# A nanobody against an Actinomycetota plasmid activator

The starting design was a 119-residue nanobody that rested its binding loops, mainly CDR2 and CDR3, against the plasmid replication, integration and excision activator from Actinomycetota.

Target sequence: MAIPRRIPIAFADAFPNGAYVLGVEQSNDFEKSRPGSPPVQERDRDSNLPMWVVRIMDADPTARTAELKVKIAAETAPVMPDPIPGTPFRPVELVDVLVIPWVDSNGSRPKQMFALRASGLRPAPPAAGRRNSGAAA

Starting nanobody: EVQLQESGGGLVQAGGSLRLSCAASGRTSIINAMGWFRQAPGKEREFVAEILRSSGTIYYADSVKGRFTISRDNAKNTVYLQMNSLKPEDTAVYYCAAARLGRPITYYWGQGTQVTVSS

Co-folded model of the target and the binder:
């Protein structure tokens, strides 16, 4: 049996508390980009679609890595769902999440790291708005 | 429980500047973001600016972009709002807000500080 390099995981299992999308930008191909020129956007090796980096916030308040980057292959920039009215925060679900384990050997000891891929974004189910608690003492 | 204390409000003429401060105390470890909302008489409380505790990602309402700047001092659990080029429309009670980004989002509020911009 061969363990796949890209491991599917259900969104609800990876983010049981949900997530918020913070931004979308193109993923640049460092090896093909030249100083003084516009950056060259990375393309997915398999699909040849443009690659995008989506920044998300894990809504788990105990998460040690609260902000994460997710790569998405898509013809156009993934569209962020609308914010919760009265806030800047945009609840999101990732479609077809893949986890890619890798080892960072740049430090004094190797570190186990995980990269994320998805095929797209979709709106999260409606959540309750915001709750008020306490005033300044 | 999270407590928030604002300071720095006052009266200023149009075109002037004010700097608001807000210090958080109590269970500050659960806070994901801090920022400012405001409420003018007869209107609903509206978002002004917010900064994420972890990365420093900043959000502004369109009505204040280019005029207001939010900043933070995480060691003091404090956020600041520098308000430049003030307009009479900016007159409101300004509330410090701390957010816990759970499901649902929980906001903790200060008591508010009055900002009055005279024409």
């Amino acid at each position: 049996m061969a363990i796949p390099r890209r491991i599917p995981i259900a969104f609800a299992d990876a983010f049981p508390n949900g997530a918020y999308v913070l931004g979308v930008e193109q993923s640049n191909d460092f090896e093909k980009s030249r100083p003084g020129s516009p950056p060259v956007q990375e393309r997915d090796r398999d699909s040849n679609l443009p690659m995008w980096v989506v920044r998300i916030m894990d809504a788990d308040p105990t998460a040690r890595t609260a902000e994460l980057k997710v790569k998405i292959a898509a013809e156009t920039a993934p569209v962020m769902p609308d914010p919760i009215p009265g806030t800047p925060f945009r609840p999101v679900e990732l479609v077809d999440v893949l986890v890619i384990p890798w080892v960072d050997s740049n430090g004094s000891r190797p570190k186990q790291m995980f990269a994320l891929r998805a095929s797209g974004l979709r709106p999260a189910p409606p959540a309750a708005g915001r709750r008020n608690s306490g005033a300044a003492a | 429980e999270v407590q928030l204390q604002e300071s720095g409000g006052g009266l200023v003429q149009a075109g002037g500047s004010l700097r608001l401060s807000c210090a958080a105390s109590g269970r500050t470890s659960i806070i994901n973001a801090m920022g400012w909302f405001r409420q003018a008489p007869g209107k609903e409380r509206e978002f002004v600016a917010e900064i994420l505790r972890s990365s420093g990602t900043i959000y502004y309402a369109d009505s204040v972009k280019g005029r207001f700047t939010i900043s933070r001092d995480n060691a003091k659990n404090t956020v600041y709002l520098q308000m430049n080029s003030l307009k009479p429309e900016d007159t409101a009670v300004y509330y410090c807000a701390a957010a816990r980004l759970g499901r649902p989002i929980t906001y903790y509020w200060g008591q508010g500080t009055q900002v009055t911009v005279s024409s």

Numbering runs sequentially along each chain and follows no antibody scheme. All structures and outcomes here were computed, and no experiment supports the judgments about binding.

Target Phe89 lay at the centre, surrounded by binder Ala33, Glu50, Leu52, Leu101 and Ile105. Binder Phe47 and Tyr59 covered target Pro88, while binder Ser54 and Ser55 hydrogen-bonded to target Glu67. CDR3 also paired its backbone with target Arg131 and Ser133. Each step was made from, and compared with, the best design so far, called the reference.

## CDR3 along the target's tail

Step 1, p.Ile105Val, shortened a residue that touched target Tyr20, Ile84, Phe89 and Arg130 and bonded through its backbone to Arg131. It was predicted to be neutral and was not kept. Valine retained only the Tyr20 contact, but binder Ala99 now met target Phe89, perhaps compensating.

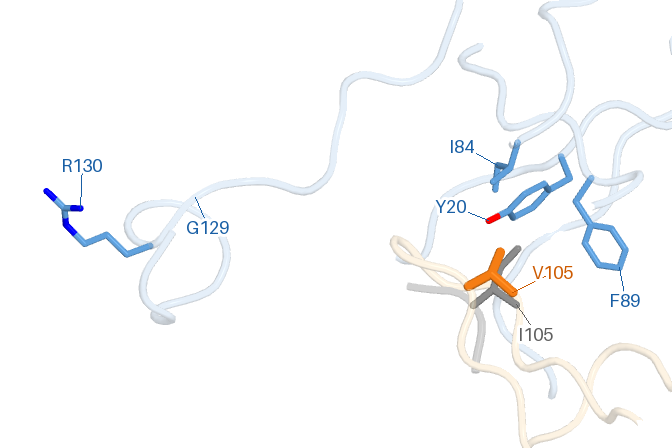
The p.Ile105Val site is shown with the old side chain gray, the new one orange, and target residues including Tyr20, Ile84 and Phe89 blue. In every panel, a dashed line is a polar contact in that particular model; the discussion ignores those that don't recur across predictions.

Step 2 combined p.Pro104Glu and p.Tyr107Ser. The proline grazed target Gly129 and Arg131; the tyrosine lay against target Thr87 and Arg130, with backbone bonds to Arg131 and Ser133. The variant scored far below the reference and was dropped. It had no reliable binding pose. Lost aromatic packing or a more flexible loop might explain this.

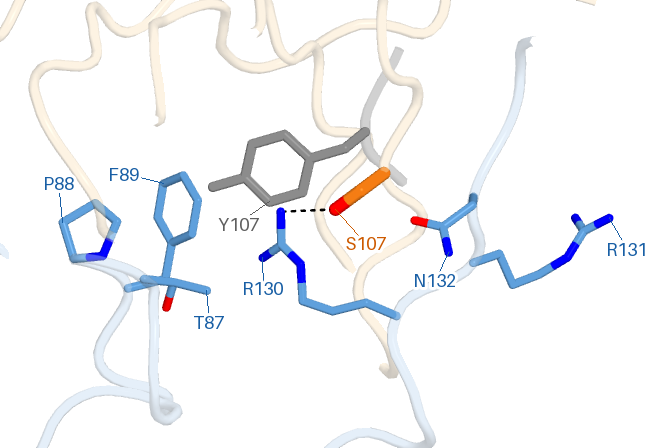
The p.Tyr107Ser site is shown with target Thr87, Arg130 and Arg131.

## The CDR2 tip

Step 3, p.Ser55Val, removed a hydroxyl that bonded to target Glu67. The predicted effect was positive, and the variant became the reference. Valine nestled against target Met57, Ala66 and Glu67, suggesting that this patch rewarded nonpolar packing over an exposed hydrogen bond. Binder Asn32 also gained a bond to target Ala59 and binder Tyr59 reached target Phe89, although binder Leu52 left target Leu22.

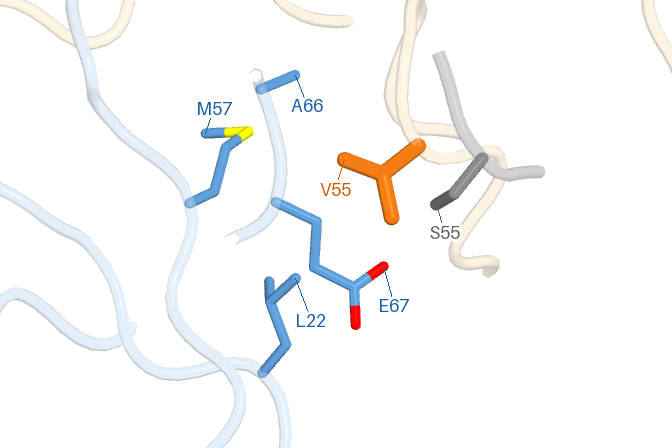
The p.Ser55Val site is shown with target Met57, Ala66 and Glu67.

## CDR1 and the middle of CDR3

Step 4 paired p.Asn32Ala with p.Pro104Thr. The asparagine bonded to the backbone of target Ala59 and touched Pro61, and the binder's proline leaned on target Arg131. The pair was predicted to be deleterious and was discarded. Alanine made no lasting contact, threonine only brushed the target, and binder Val55 lost target Met57 and Ala66. Either substitution could have loosened the fit.

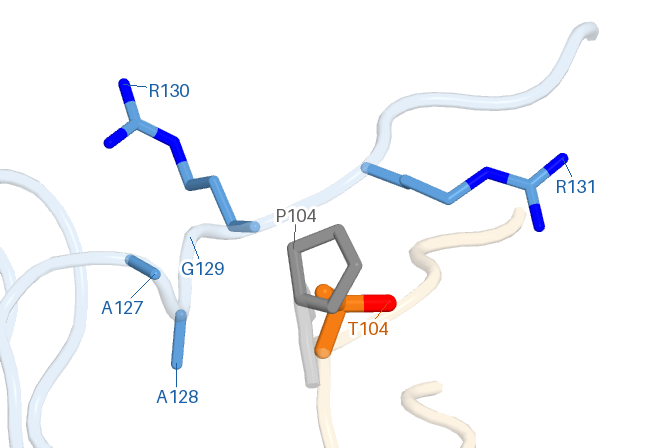
The p.Pro104Thr site is shown with target Gly129 and Arg131.

Step 5 introduced p.Gly102Leu and p.Thr106Ile. The glycine lightly touched target Asn17 and Tyr20, as the threonine did target Arg131 and Ser133. The variant scored above the reference and replaced it. The new leucine's backbone bonded to target Tyr20, while the isoleucine stayed peripheral. Binder Pro104 gained target Ala128, and binder Ile105 lost target Tyr20. The loop may have settled more favorably, though neither substitution was tested alone.

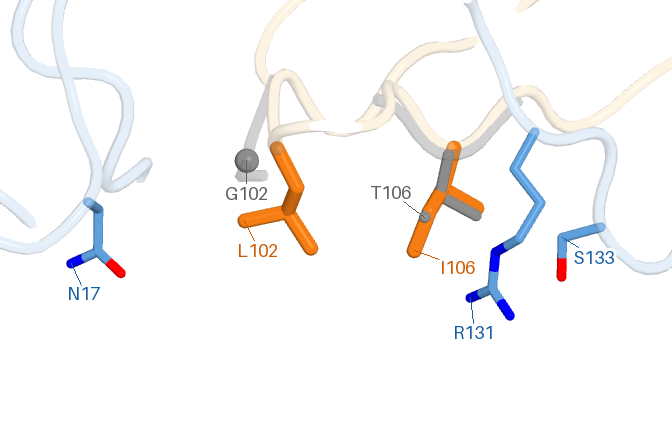
The p.Gly102Leu and p.Thr106Ile sites are shown with target Asn17, Arg131 and Ser133.

Step 6 joined p.Ile105Arg with p.Ile106Tyr. Binder Ile105 sat against target Ile84 and Phe89 and bonded to the Arg131 backbone, whereas binder Ile106 skimmed target Arg131 and Ser133. By the model, the variant was far less likely to bind, and it was dropped. No dependable pose emerged. A charge beside hydrophobic residues plausibly hurt, but so might the bulky tyrosine.

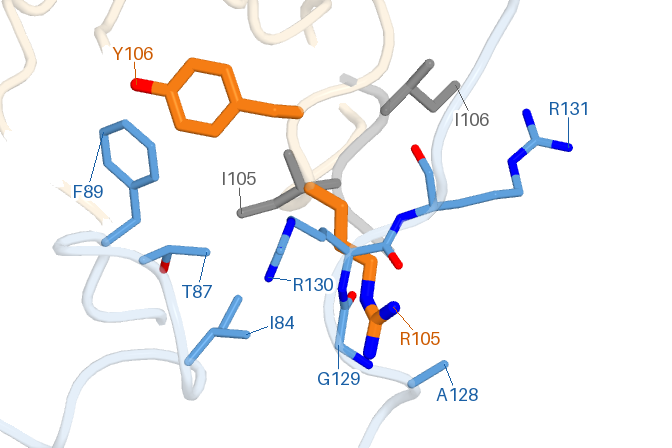
The p.Ile105Arg and p.Ile106Tyr variant is laid onto the earlier pose, with target Ile84, Phe89 and Arg131.

## Around target Pro61 and Phe89

Step 7, p.Ile30Gln, altered a residue that scarcely reached target Pro61. It scored about level with the reference and was not adopted. Glutamine was equally marginal, which probably explains the tolerance, although some CDR3 contacts shifted.

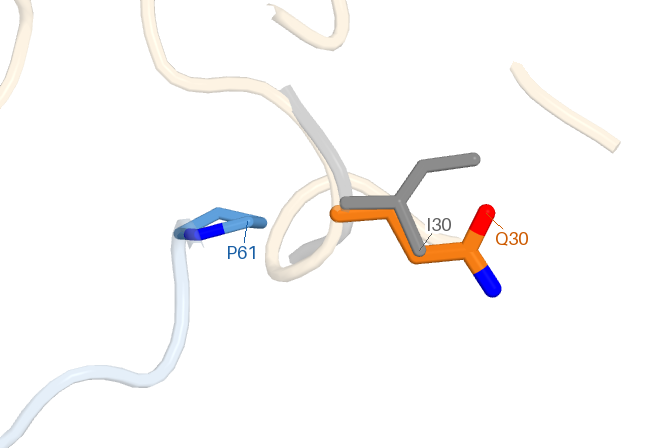
The p.Ile30Gln site is shown with target Pro61.

Step 8 combined p.Tyr59Val with p.Ile106Tyr. Binder Tyr59 covered target Pro88 and Phe89, and binder Ile106 still skirted target Arg131 and Ser133. The predicted effect was strongly negative, so the reference stood. The variant could not be placed with confidence. Valine probably could not replace a ring lying against proline and phenylalanine, but p.Ile106Tyr, shared with step 6, was also suspect.

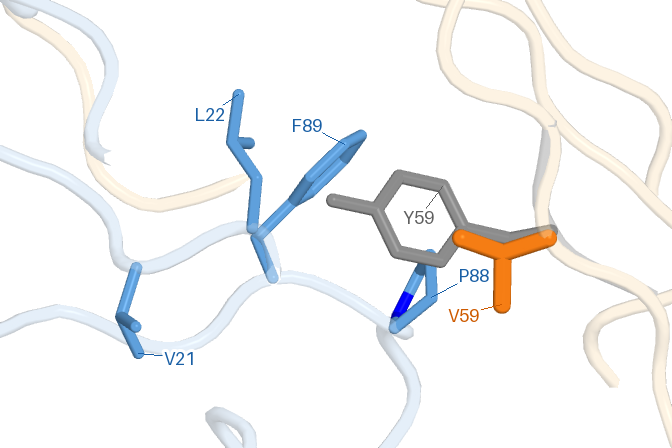
The p.Tyr59Val substitution is laid onto the earlier pose, with target Pro88 and Phe89.

Step 9 brought p.Asn32Gln and p.Ala33Asp. The asparagine bonded to the backbone of target Ala59, and the binder's alanine touched target Phe89. The pair was predicted to be strongly deleterious and was rejected. There was no trustworthy pose to inspect. Burying aspartate against an aromatic ring would likely be costly, and the longer glutamine may have missed the backbone bond.

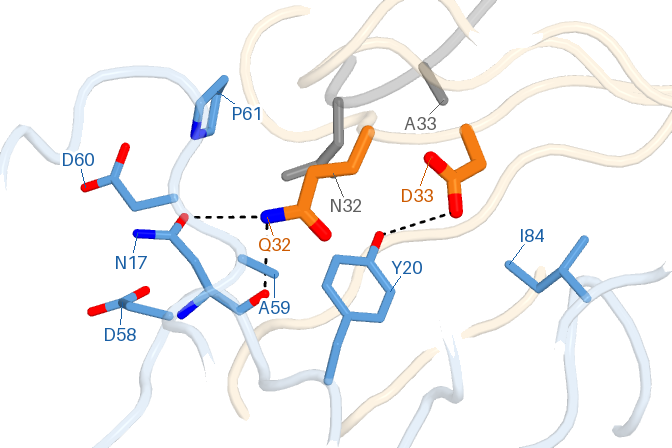
The p.Asn32Gln and p.Ala33Asp sites are shown with target Tyr20, Ala59 and Pro61.

Step 10 made p.Ile31Leu and p.Ser54Arg, at residues that only grazed target Pro61 and Ala66, respectively. It was predicted to be beneficial and supplied the new reference. Leucine remained marginal, while arginine lay on target Ala66 and bonded to the backbones of Pro61 and Ala63. Binder Leu101 gained a bond to target Tyr20, although CDR3 lost its backbone bonds to target Arg131. Arginine's reach toward loop carbonyls offered a plausible explanation, but its contribution was not isolated.

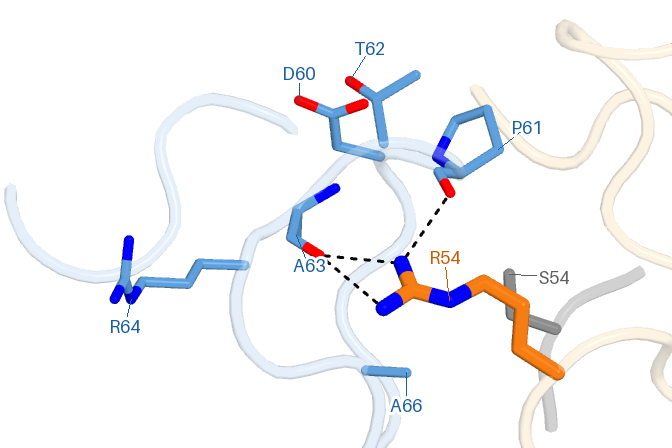
The p.Ser54Arg site is shown with target Pro61, Ala63 and Ala66.

## The target's strands and adjoining loops

Step 11, p.Thr57Val, changed a residue just within reach of target Leu22 and Arg55. The predicted effect was neutral, and threonine stayed. The similarly sized valine made the same faint contacts, suggesting that the hydroxyl mattered little.

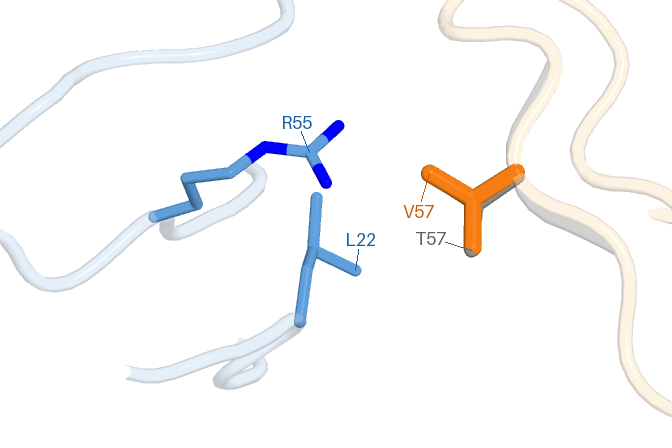
The p.Thr57Val site is shown with target Leu22 and Arg55.

Step 12, p.Leu101Pro, replaced a residue that pressed against target Tyr20 and Phe89 and bonded to Tyr20 through its backbone. It scored far below the reference and was discarded. No convincing pose remained. Proline lacks leucine's reach and amide hydrogen and restricts the backbone, any of which could have disrupted this site.

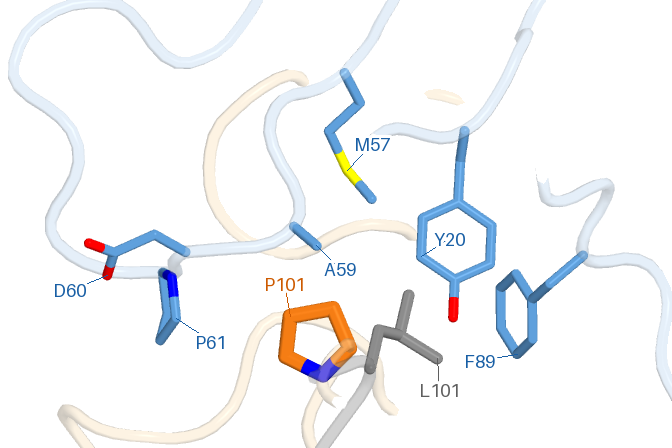
The p.Leu101Pro variant is laid onto the earlier pose, with target Tyr20, Met57 and Phe89.

Step 13 paired p.Asn32Thr with p.Pro104Leu. The asparagine engaged target Ala59 and Pro61, and binder Pro104 touched target Ala128. By the model, the variant was less likely to bind, and it was not kept. Threonine met target Met57 but lacked the Ala59 bond, and leucine touched target Ala128 and Arg131. CDR3 traded several contacts, with binder Arg103 leaving target Pro91 and Pro125. As in step 4, losing the asparagine's bond or the proline's rigidity may have been responsible.

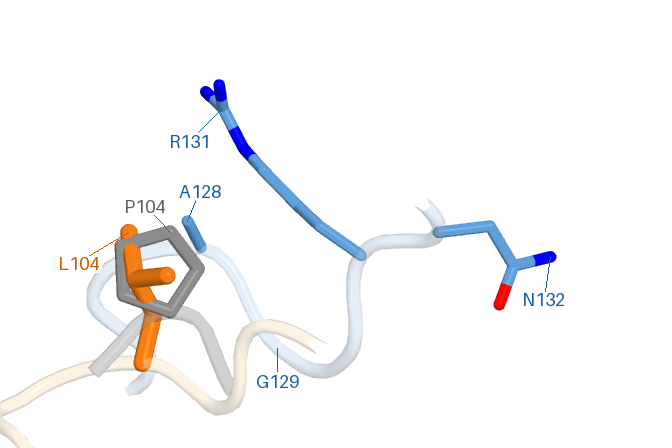
The p.Pro104Leu site is shown with target Ala128 and Arg131.

Step 14 combined p.Thr57Val and p.Ile105Val. The threonine brushed target Leu22 and Arg55, and the isoleucine rested on target Ile84. The pair was predicted to be neutral, leaving the reference unchanged. Both valines made only glancing contacts, so, as in step 1, isoleucine's extra carbon seemed dispensable.

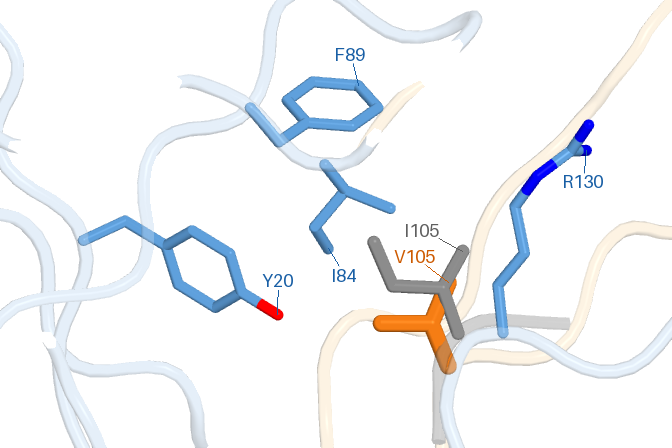
The p.Ile105Val site is shown with target Tyr20 and Ile84.

Step 15, p.Leu101Met, exchanged the leucine lying against target Tyr20 and Phe89. It scored about the same as the reference and was not adopted. Methionine preserved both contacts and the backbone bond, consistent with a site that accepted either hydrophobic chain. An added contact with target Met57 brought no evident gain.

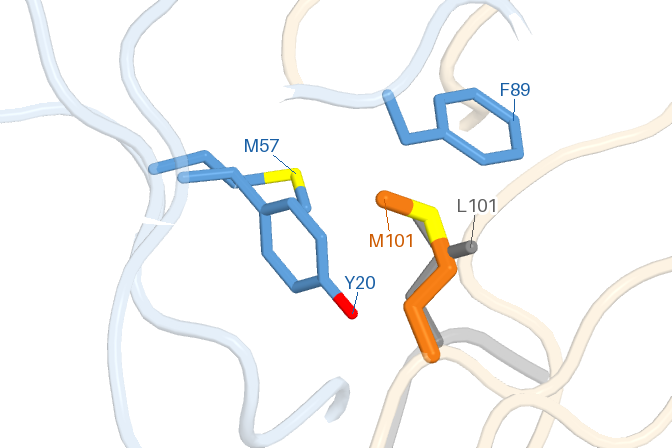
The p.Leu101Met site is shown with target Tyr20, Met57 and Phe89.

## The whole interface

The best design came from step 10 and scored far above the start, with a confidently predicted interface. It carried p.Ile31Leu, p.Ser54Arg, p.Ser55Val, p.Gly102Leu and p.Thr106Ile.

Final nanobody: EVQLQESGGGLVQAGGSLRLSCAASGRTSILNAMGWFRQAPGKEREFVAEILRRVGTIYYADSVKGRFTISRDNAKNTVYLQMNSLKPEDTAVYYCAAARLLRPIIYYWGQGTQVTVSS

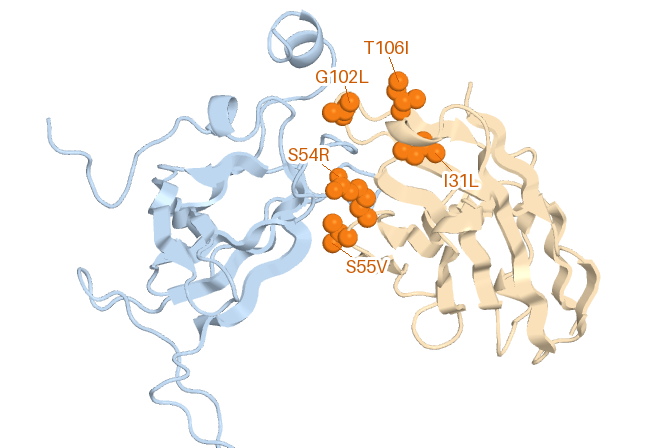
The final complex is shown with the target pale blue, the binder pale orange, and side chains that differ from the start as orange spheres.

The predictions favored a largely nonpolar cover over target Tyr20, Met57, Pro88 and Phe89, supplied by binder Ala33, Phe47, Leu52, Tyr59 and leucine or methionine at 101, with Glu50 alongside. Valine at binder position 55 was the only gain traced to a single substitution. The favored design also held the backbone of the target's Ala59–Ala63 loop through binder Asn32 and Arg54, with binder Leu102 packed beside it. In CDR3 it kept Arg103, Pro104, an aromatic residue at 107 and a branched hydrophobic residue at 105.

Peripheral binder positions 30 and 57 tolerated the changes tried. The predictions argued against proline at 101 and, with the uncertainty of paired substitutions, against charge at 33 or 105, tyrosine at 106, small residues at 59 or 107, and replacing Asn32 or Pro104.